User: I want to learn what makes a binder better against 7-carboxy-7-deazaguanine synthase from an unclassified alphaproteobacterium. Here are the two chains; the target's may be only one domain of the protein.
Target: MLGRNQIREVIQEDTGVFQIKSIVASFKGDEPYCGAPAIFVNFGGCNLACNFCDTDFEDFIDMKNDEIIQKINGLSLNNQGKRVRNLVVLTGGEPLRQPISHLCNLIVDQGFAVLIETNGTIFRNISPKCEILISPKNTGSGYSFIRDDLLRRAIAIKFVISKSHPLYQKVPDIGQSRYNTKVYLQPMDEFDIIKNLNNLQYILEIAEETGYYYNIQTQKIIGLS
Starting binder, 90 residues: MSEDEKRLVEAVKNSSNHNEIMKAAVKFLLKIVEGDDVDPDTVEAAIEELRRLLKEGKVKPENRQVVEQLITMLELILQVLRERKKKKKS

Here is the predicted structure of the unmutated complex.
């Protein structure tokens, strides 16, 4: 068992310590902000039957607020000490499973833009200066409930689409039409370039019919990730 | 130049619809990856043609990002094809 379906508890108390899988500098690989230099904070664990697989990442570590901020600041700099990464993406498992409200304030206070990528099932009182992208999860019996308070403020919602996978063939309306939320279609990475290209072709047809946006992650399409 | 490549080049030069360009690109990519006898030199020539169109200003400004994404995908496919060819020789 790879741990893909492990469910972890929602952590209520903010002790100033968080479960972190990794903090890395990279480029945003998809919309919004595709191509932006960014720092990715990958949180450990998810409250839903999570995607992938992370049994090897069961070695996520505990990090204090100060340690996370120091790492972000260090990774924001190029070799000459100039800040060249101004976006922090909070992602990984499920960031809102952990009580990150104060941590978000600390990151904003350092002058970073903050984007939170969440499955949309947990409320936290997050600074309005932070942006939220919702990526709904389908756990085998349909899409999980999405909180209206997150939908109202989300800058976009992202749906992973597969031509051949019946649970991912259609774009559901789980409330996003109520707020005219921007919709991104993303082709599912099935680890096969032919399947991945067929998924891309399929979402282009959907986008033509609906006017929705689409994402491409070129490395994932050809199976290099 | 294959018919799918010709359609792609025409779309890149003349279309104002990114979806039509990407659809032509995906059709071309599928032809390459589904082909049994794809010669890496053919893929390299397509990359060079697209780069030449960019350099000569023959790609509409609004289409440049889509063409650059396509070149990136082709370069990664070319790398895979060349590694497969090396393994068959060894």
């Amino acid at each position: 068992m790879l741990g893909r379906n492990q469910i972890r508890e929602v952590i209520q108390e903010d002790t100033g310590v968080f479960q972190i899988k990794s903090i890395v500098a990279s480029f945003k690989g998809d919309e919004p902000y595709c191509g932006a230099p960014a720092i990715f904070v990958n949180f450990g664990g998810c409250n839903l039957a999570c995607n992938f697989c992370d049994t090897d990442f069961e070695d996520f570590i505990d990090m204090k607020n100060d340690e996370i901020i120091q790492k972000i600041n260090g990774l924001s700099l190029n070799n000459q000490g100039k800040r060249v990464r101004n976006l922090v993406v909070l992602t990984g498992g499920e960031p809102l499973r952990q009580p990150i409200s104060h941590l978000c304030n600390l990151i904003v206070d350092q002058g970073f833009a903050v984007l939170i990528e969440t499955n949309g099932t947990i409320f936290r009182n997050i600074s309005p200066k932070c942006e939220i992208l919702i990526s709904p999860k389908n756990t085998g019996s349909g899409y999980s409930f999405i909180r209206d308070d997150l939908l109202r403020r989300a800058i976009a919602i992202k749906f992973v689409i597969s031509k051949s996978h019946p649970l991912y063939q259609k774009v559901p309306d789980i409330g996003q039409s109520r707020y005219n939320t921007k919709v991104y279609l993303q082709p599912m990475d099935e680890f096969d370039i032919i399947k991945n290209l067929n998924n891309l072709q399929y979402i282009l047809e959907i986008a033509e019919e609906t006017g929705y946006y689409y994402n491409i992650q070129t490395q994932k399409i050809i199976g290099l990730s | 130049m294959s018919e799918d490549e010709k359609r792609l080049v025409e779309a890149v030069k003349n279309s104002s619809n990114h979806n039509e360009i990407m659809k032509a690109a995906v059709k071309f990519l599928l032809k390459i990856v589904e082909g049994d006898d794809v010669d890496p030199d053919t893929v390299e020539a397509a990359i060079e043609e697209l780069r030449r169109l960019l350099k000569e200003g023959k790609v509409k400004p609004e289409n440049r990002q889509v063409v650059e994404q396509l070149i990136t995908m082709l370069e990664l496919i070319l790398q895979v094809l060349r590694e497969r060819k090396k393994k068959k020789k060894s």
How does the starting design sit on the target?

Expert: It uses two of its helices. On helix 2, M22, V26, L29, L30 and V33 lie against a mostly greasy stretch of the target: I193, L197, L200, L204 and I216, with Q201 among them. K23 touches L204 and forms a salt bridge with the target's E208, while E34 rests against I194. On helix 4, M73, L76 and I77 cover the target's T218, Q219, I222 and L224, and I77 also reaches I193. Keep in mind that every structure here is a computer model and every verdict on binding is inferred from such models; nothing was measured.

User: Take Q65R first. What was Q65 doing?

Expert: Q65 is on the binder's helix 4 and has no steady contact with the target. With arginine there, predicted binding is far stronger, so this mutant becomes the reference. R65 forms a salt bridge with the target's E31 and lies against C34. The likely reason is charge: a positive side chain now meets a negative one that glutamine could not pair with.

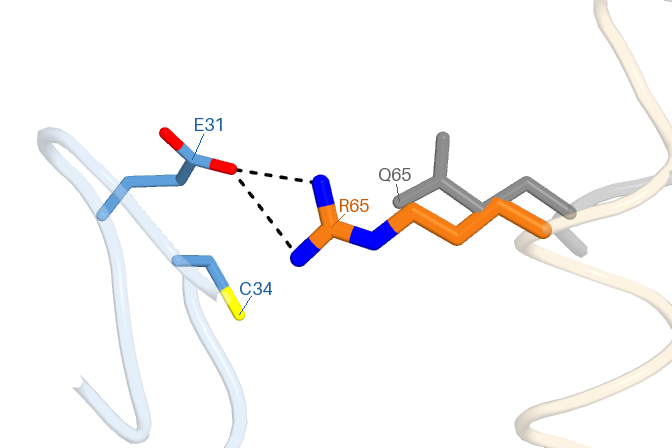
Close-up of Q65R, with the old side chain gray, the new one orange and the target's E31 and C34 blue. In every panel, a dashed line is a polar contact in that particular model; a bond that most other predictions lack is treated as absent in the text.

User: Next, K55R, on helix 3. Does that residue face the target?

Expert: No, K55 makes no steady contact with it. The mutant is expected to bind about as well as the reference, which stays as it was. R55 doesn't touch the target either, and one positive side chain has simply replaced another, so little change is unsurprising.

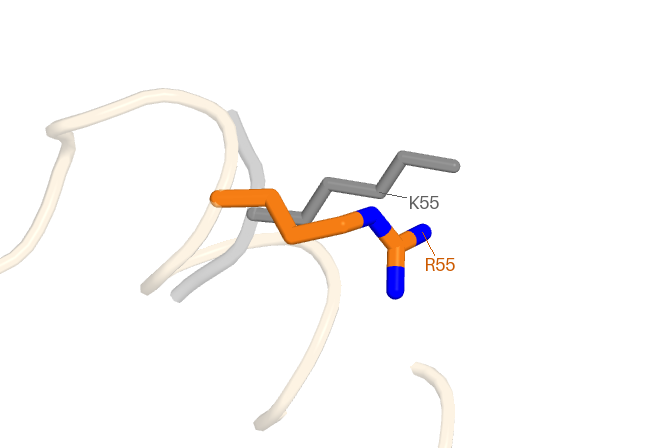
Close-up of K55R, where no target residue is close enough to be drawn.

User: What about R65Q+E68K, both on helix 4?

Expert: R65 holds the salt bridge to the target's E31 and the contact with C34; E68 touches nothing on the target. The modelled interaction gets weaker, and the reference is kept. Q65 has no steady contact, and neither does K68. Losing the charge pair is the likelier cause, since Q65R helped on its own, though E68K could contribute.

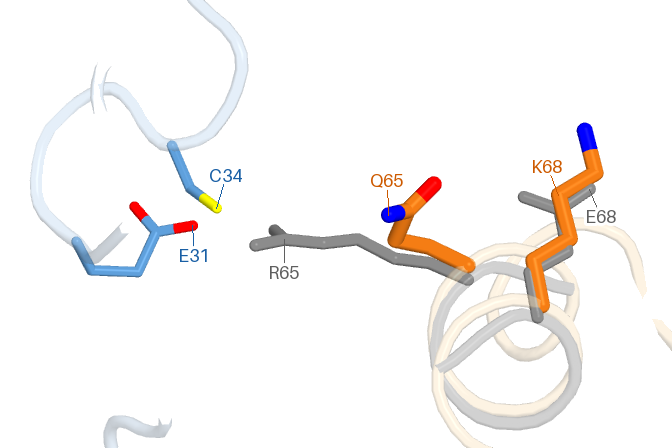
Close-up of R65Q+E68K, with the target's E31 and C34.

User: And L30F+R65I?

Expert: L30, on helix 2, sits against the target's L197, and R65 has the contacts just described. This mutant is expected to be a weaker binder, so the reference stands. F30 keeps L197 and adds N198, but I65 touches nothing steadily and V26 lets go of Q201. Isoleucine has no charge to offer E31, which probably hurts; whether F30 also does can't be told from this pair.

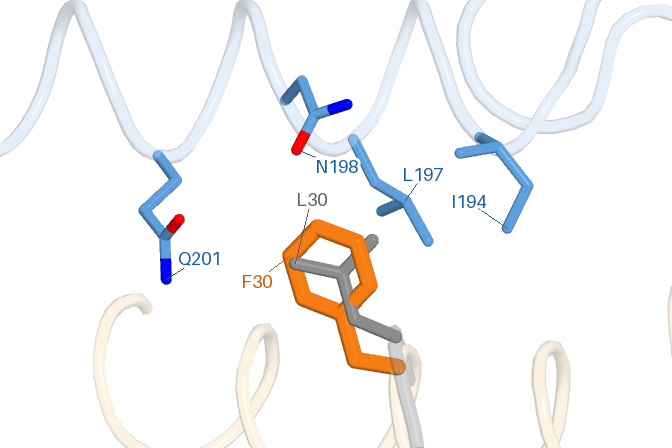
Close-up of L30F, with the target's I194, L197, N198 and Q201.

User: Now two helix 2 positions: N19M+E34L.

Expert: N19 lies against the target's Y214, and E34 against I194. Predicted binding is much weaker, and the reference is unchanged. Yet M19 keeps Y214 and gains L204, and L34 still meets I194. The visible losses are elsewhere: Q69 leaves I216 and M73 leaves I221. These contacts don't really explain so large a drop, and the two edits can't be separated.

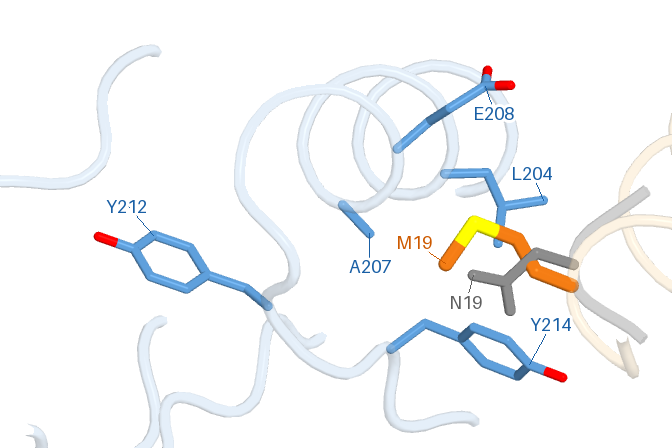
Close-up of N19M, with the target's L204, A207, E208, Y212 and Y214.

User: Try L30T by itself, then. What changes?

Expert: The residue being replaced is the leucine against the target's L197. The modelled interaction gets weaker, so the edit isn't carried forward. T30 only grazes L197, and V26 loses Q201. Threonine is smaller and more polar than leucine, which probably suits this greasy spot less well.

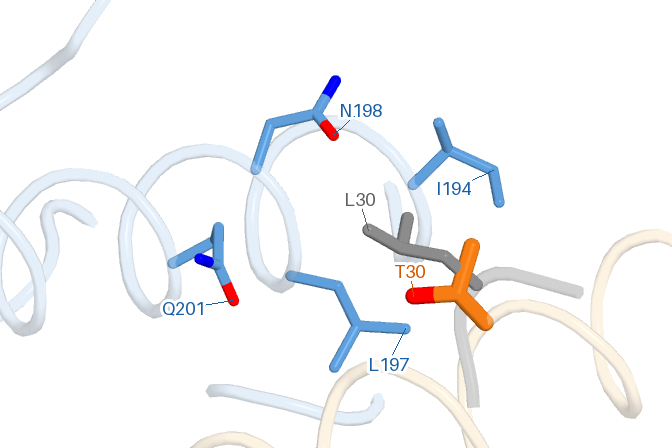
Close-up of L30T, with the target's I194, L197, N198 and Q201.

User: What happens with L29M+V66R, one edit on each of the two helices?

Expert: L29 on helix 2 rests against the target's L197; V66 on helix 4 makes only slight contact with Y214. The mutant is expected to be a stronger binder and becomes the new reference. M29 still covers L197, while R66 lies against both Y214 and I216. M22 and M73 also reach I216, although M73 and I77 give up I222. The longer arginine probably helps by covering more of the target, but L29M came with it and may share the credit.

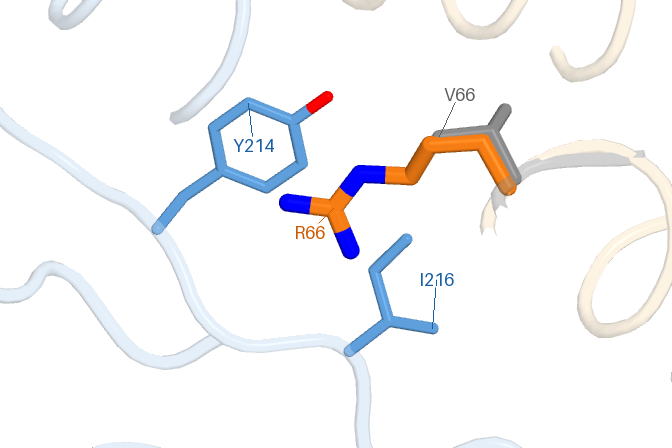
Close-up of V66R, with the target's Y214 and I216.

User: Position 19 again, now as N19L+T42A?

Expert: N19 hydrogen-bonds to the target's Y214 and lies against it. T42, on helix 3, has no steady contact. Predicted binding is stronger, and this mutant takes over as the reference. L19 keeps Y214 and adds L204, A207 and E208; A42 still touches nothing. Greasy leucine probably gains from L204 and A207, enough to offset the lost hydrogen bond, though T42A can't be ruled out as a contributor.

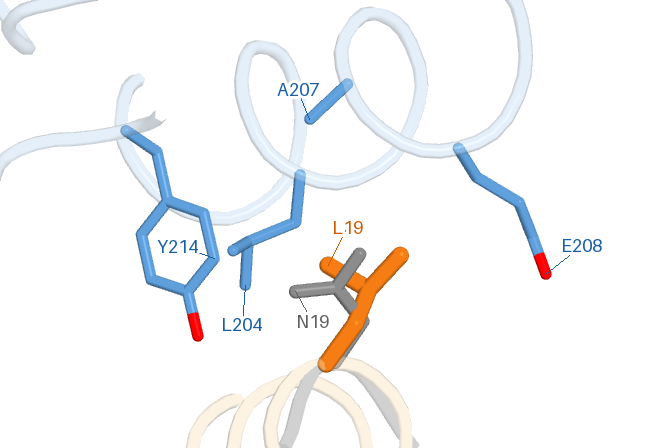
Close-up of N19L, with the target's L204, A207, E208 and Y214.

User: How does M73Y do?

Expert: M73, on helix 4, touches four target residues: L200, I216, T218 and I221. With tyrosine, the modelled interaction gets weaker, and the reference remains. Y73 touches only I216 and L197, and R66 loses I216 as well. Methionine is greasy and flexible, so it may fit this mixed pocket better than a bulky, rigid ring.

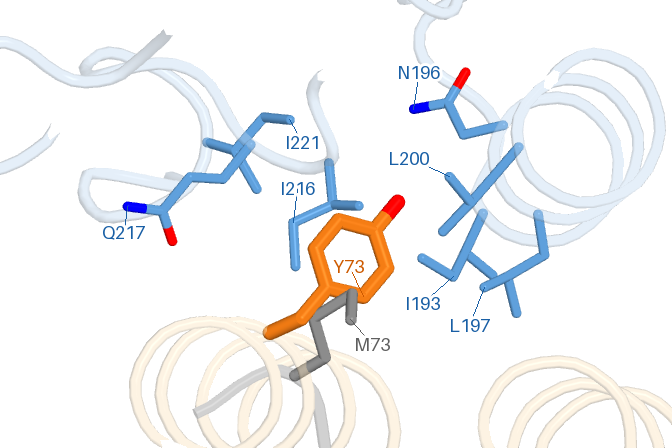
Close-up of M73Y, with the target's I193, N196, L197, L200, I216, Q217 and I221.

User: And K27A+Q69H?

Expert: K27, on helix 2, has no steady contact, while Q69, on helix 4, lies against the target's T218. The mutant is expected to be a weaker binder, so neither edit is kept. A27 touches nothing and H69 only brushes T218. Nearby, R65 loses its salt bridge with E31, and R66 loses I216 and its hydrogen bond to the backbone of Y214. Those losses fit the result, but the model doesn't show which edit causes them.

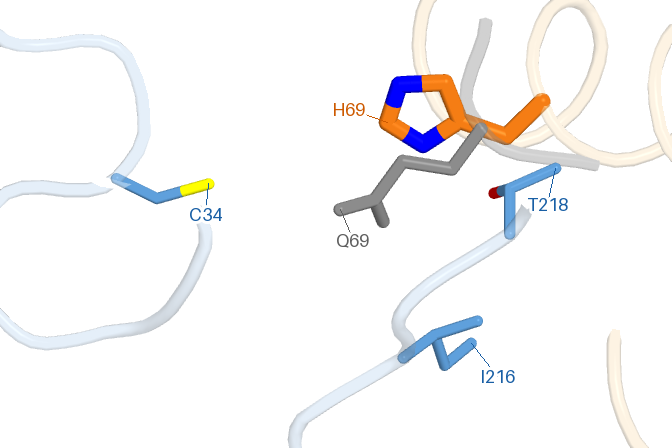
Close-up of Q69H, with the target's C34, I216 and T218.

User: What if leucine 19 becomes polar, in L19S+I77F?

Expert: L19 covers the target's L204, A207, E208 and Y214; I77, on helix 4, has slight contact with I193 and I222. Predicted binding is much weaker, and the reference holds. S19 keeps only E208, through a hydrogen bond, whereas F77 sits more firmly against I193 and I222. Small, polar serine leaves the greasy contacts at 19 unfilled, a probable cause, though I77F isn't cleared.

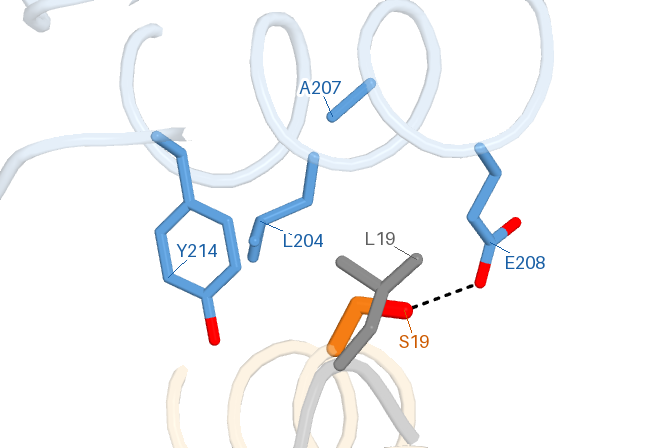
Close-up of L19S, with the target's L204, A207, E208 and Y214.

User: Next is E34V+R66M. What do those two residues do in the reference?

Expert: E34 just grazes the target's I194. R66 does far more: it hydrogen-bonds to both the side chain and the backbone of Y214, and lies against Y214 and I216. The modelled interaction gets much weaker, so the reference stays. V34 now rests against I194, but M66 hardly meets Y214. Methionine can't replace arginine's hydrogen bonds, which probably matters; the share due to E34V is unknown.

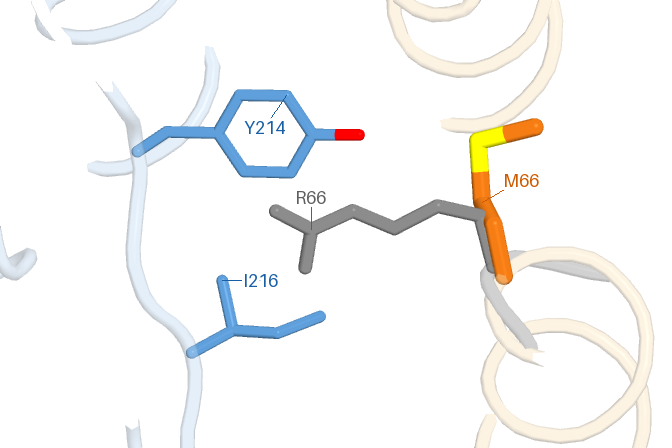
Close-up of R66M, with the target's Y214 and I216.

User: And R66G+Q69E?

Expert: That replaces the same arginine, plus the glutamine against the target's T218. This mutant is expected to be a much weaker binder, and the reference is retained. G66 touches nothing, E69 only skims T218, and R65 loses its salt bridge with E31. Glycine has no side chain to reach Y214, a likely part of the loss, but Q69E may add to it.

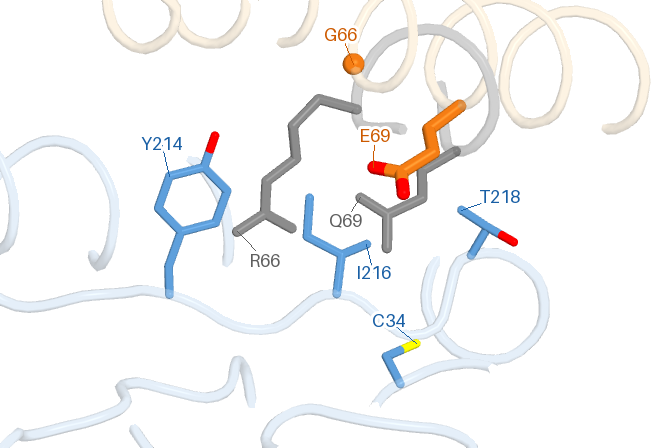
Close-up of R66G+Q69E, with the target's C34, Y214, I216 and T218.

User: Would glutamine do at 66? Consider R66Q+V80P.

Expert: R66 has the Y214 and I216 contacts, and V80, further along helix 4, lies against the target's I222. Predicted binding is weaker; the reference is unchanged. Q66 makes only slight contact with Y214, and P80 has none. Glutamine is polar but shorter than arginine, which may be why it falls short, yet proline tends to disturb helices, so either edit could be to blame.

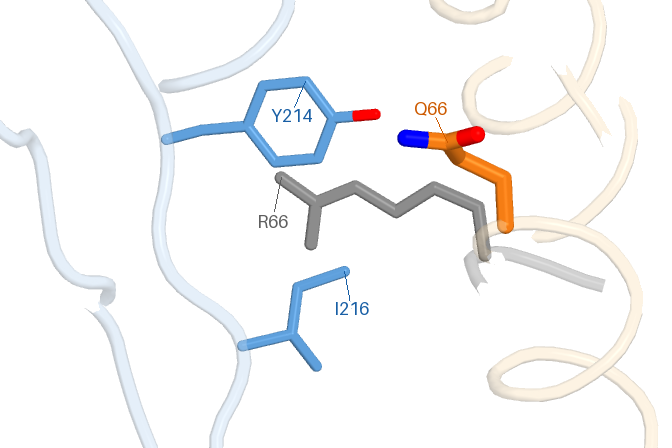
Close-up of R66Q, with the target's Y214 and I216.

User: What about two larger rings on helix 2, L30Y+V33F?

Expert: L30 covers the target's L197, and V33 covers I193 and I194. The modelled interaction gets weaker, and the reference stands. That is despite new contacts: Y30 keeps L197 and hydrogen-bonds to N198 and Q201, while F33 adds L197. Elsewhere, R66 loses I216, M73 loses L200, and the binder's E20 comes near the target's E208, a like charge that may count against it. The contacts don't settle the cause.

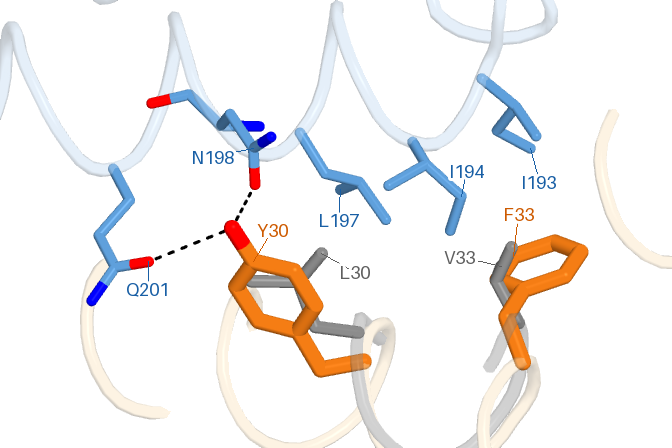
Close-up of L30Y+V33F, with the target's I193, I194, L197, N198 and Q201.

User: So which design is best overall?

Expert: The reference that came from N19L+T42A. It carries N19L, L29M, T42A, Q65R and V66R, and is predicted to bind far more strongly than the starting design.
Best design: MSEDEKRLVEAVKNSSNHLEIMKAAVKFMLKIVEGDDVDPDAVEAAIEELRRLLKEGKVKPENRRRVEQLITMLELILQVLRERKKKKKS

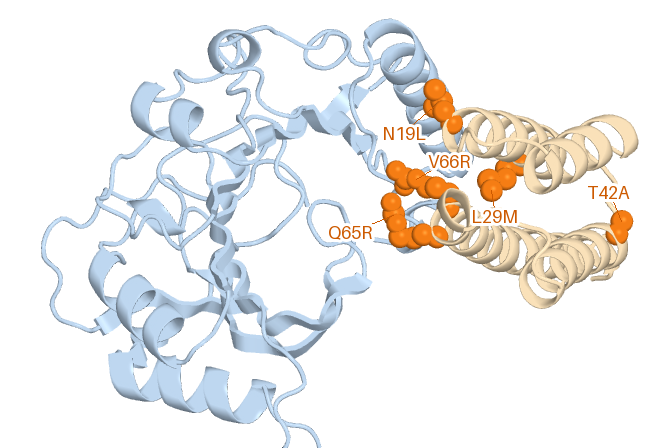
The whole final complex, target pale blue and binder pale orange, with the side chains that differ from the start as orange spheres.

User: What does this target want from a binder?

Expert: The predictions favor a greasy face on helix 2 and a positive patch on helix 4. Position 65 is the clearest case: arginine helps on its own, by pairing with the target's E31. Arginine is also favored at 66, against Y214 and I216; glycine, methionine and glutamine all do worse there, though each was tried alongside another edit.

On helix 2, position 19 favors leucine, over L204, A207 and Y214. Serine and methionine fare badly, but both had partners, so being greasy may not be enough. Position 30 favors leucine against L197: threonine alone is worse, and the mutants with phenylalanine or tyrosine are too. At 73, methionine beats tyrosine in a clean test.

Avoid giving up the charge at 65, and be wary of replacing E34 with a greasy residue or Q69 with histidine or glutamate; those mutants all do worse, but never from a single edit. Extra contacts alone are no guarantee, as L30Y+V33F shows.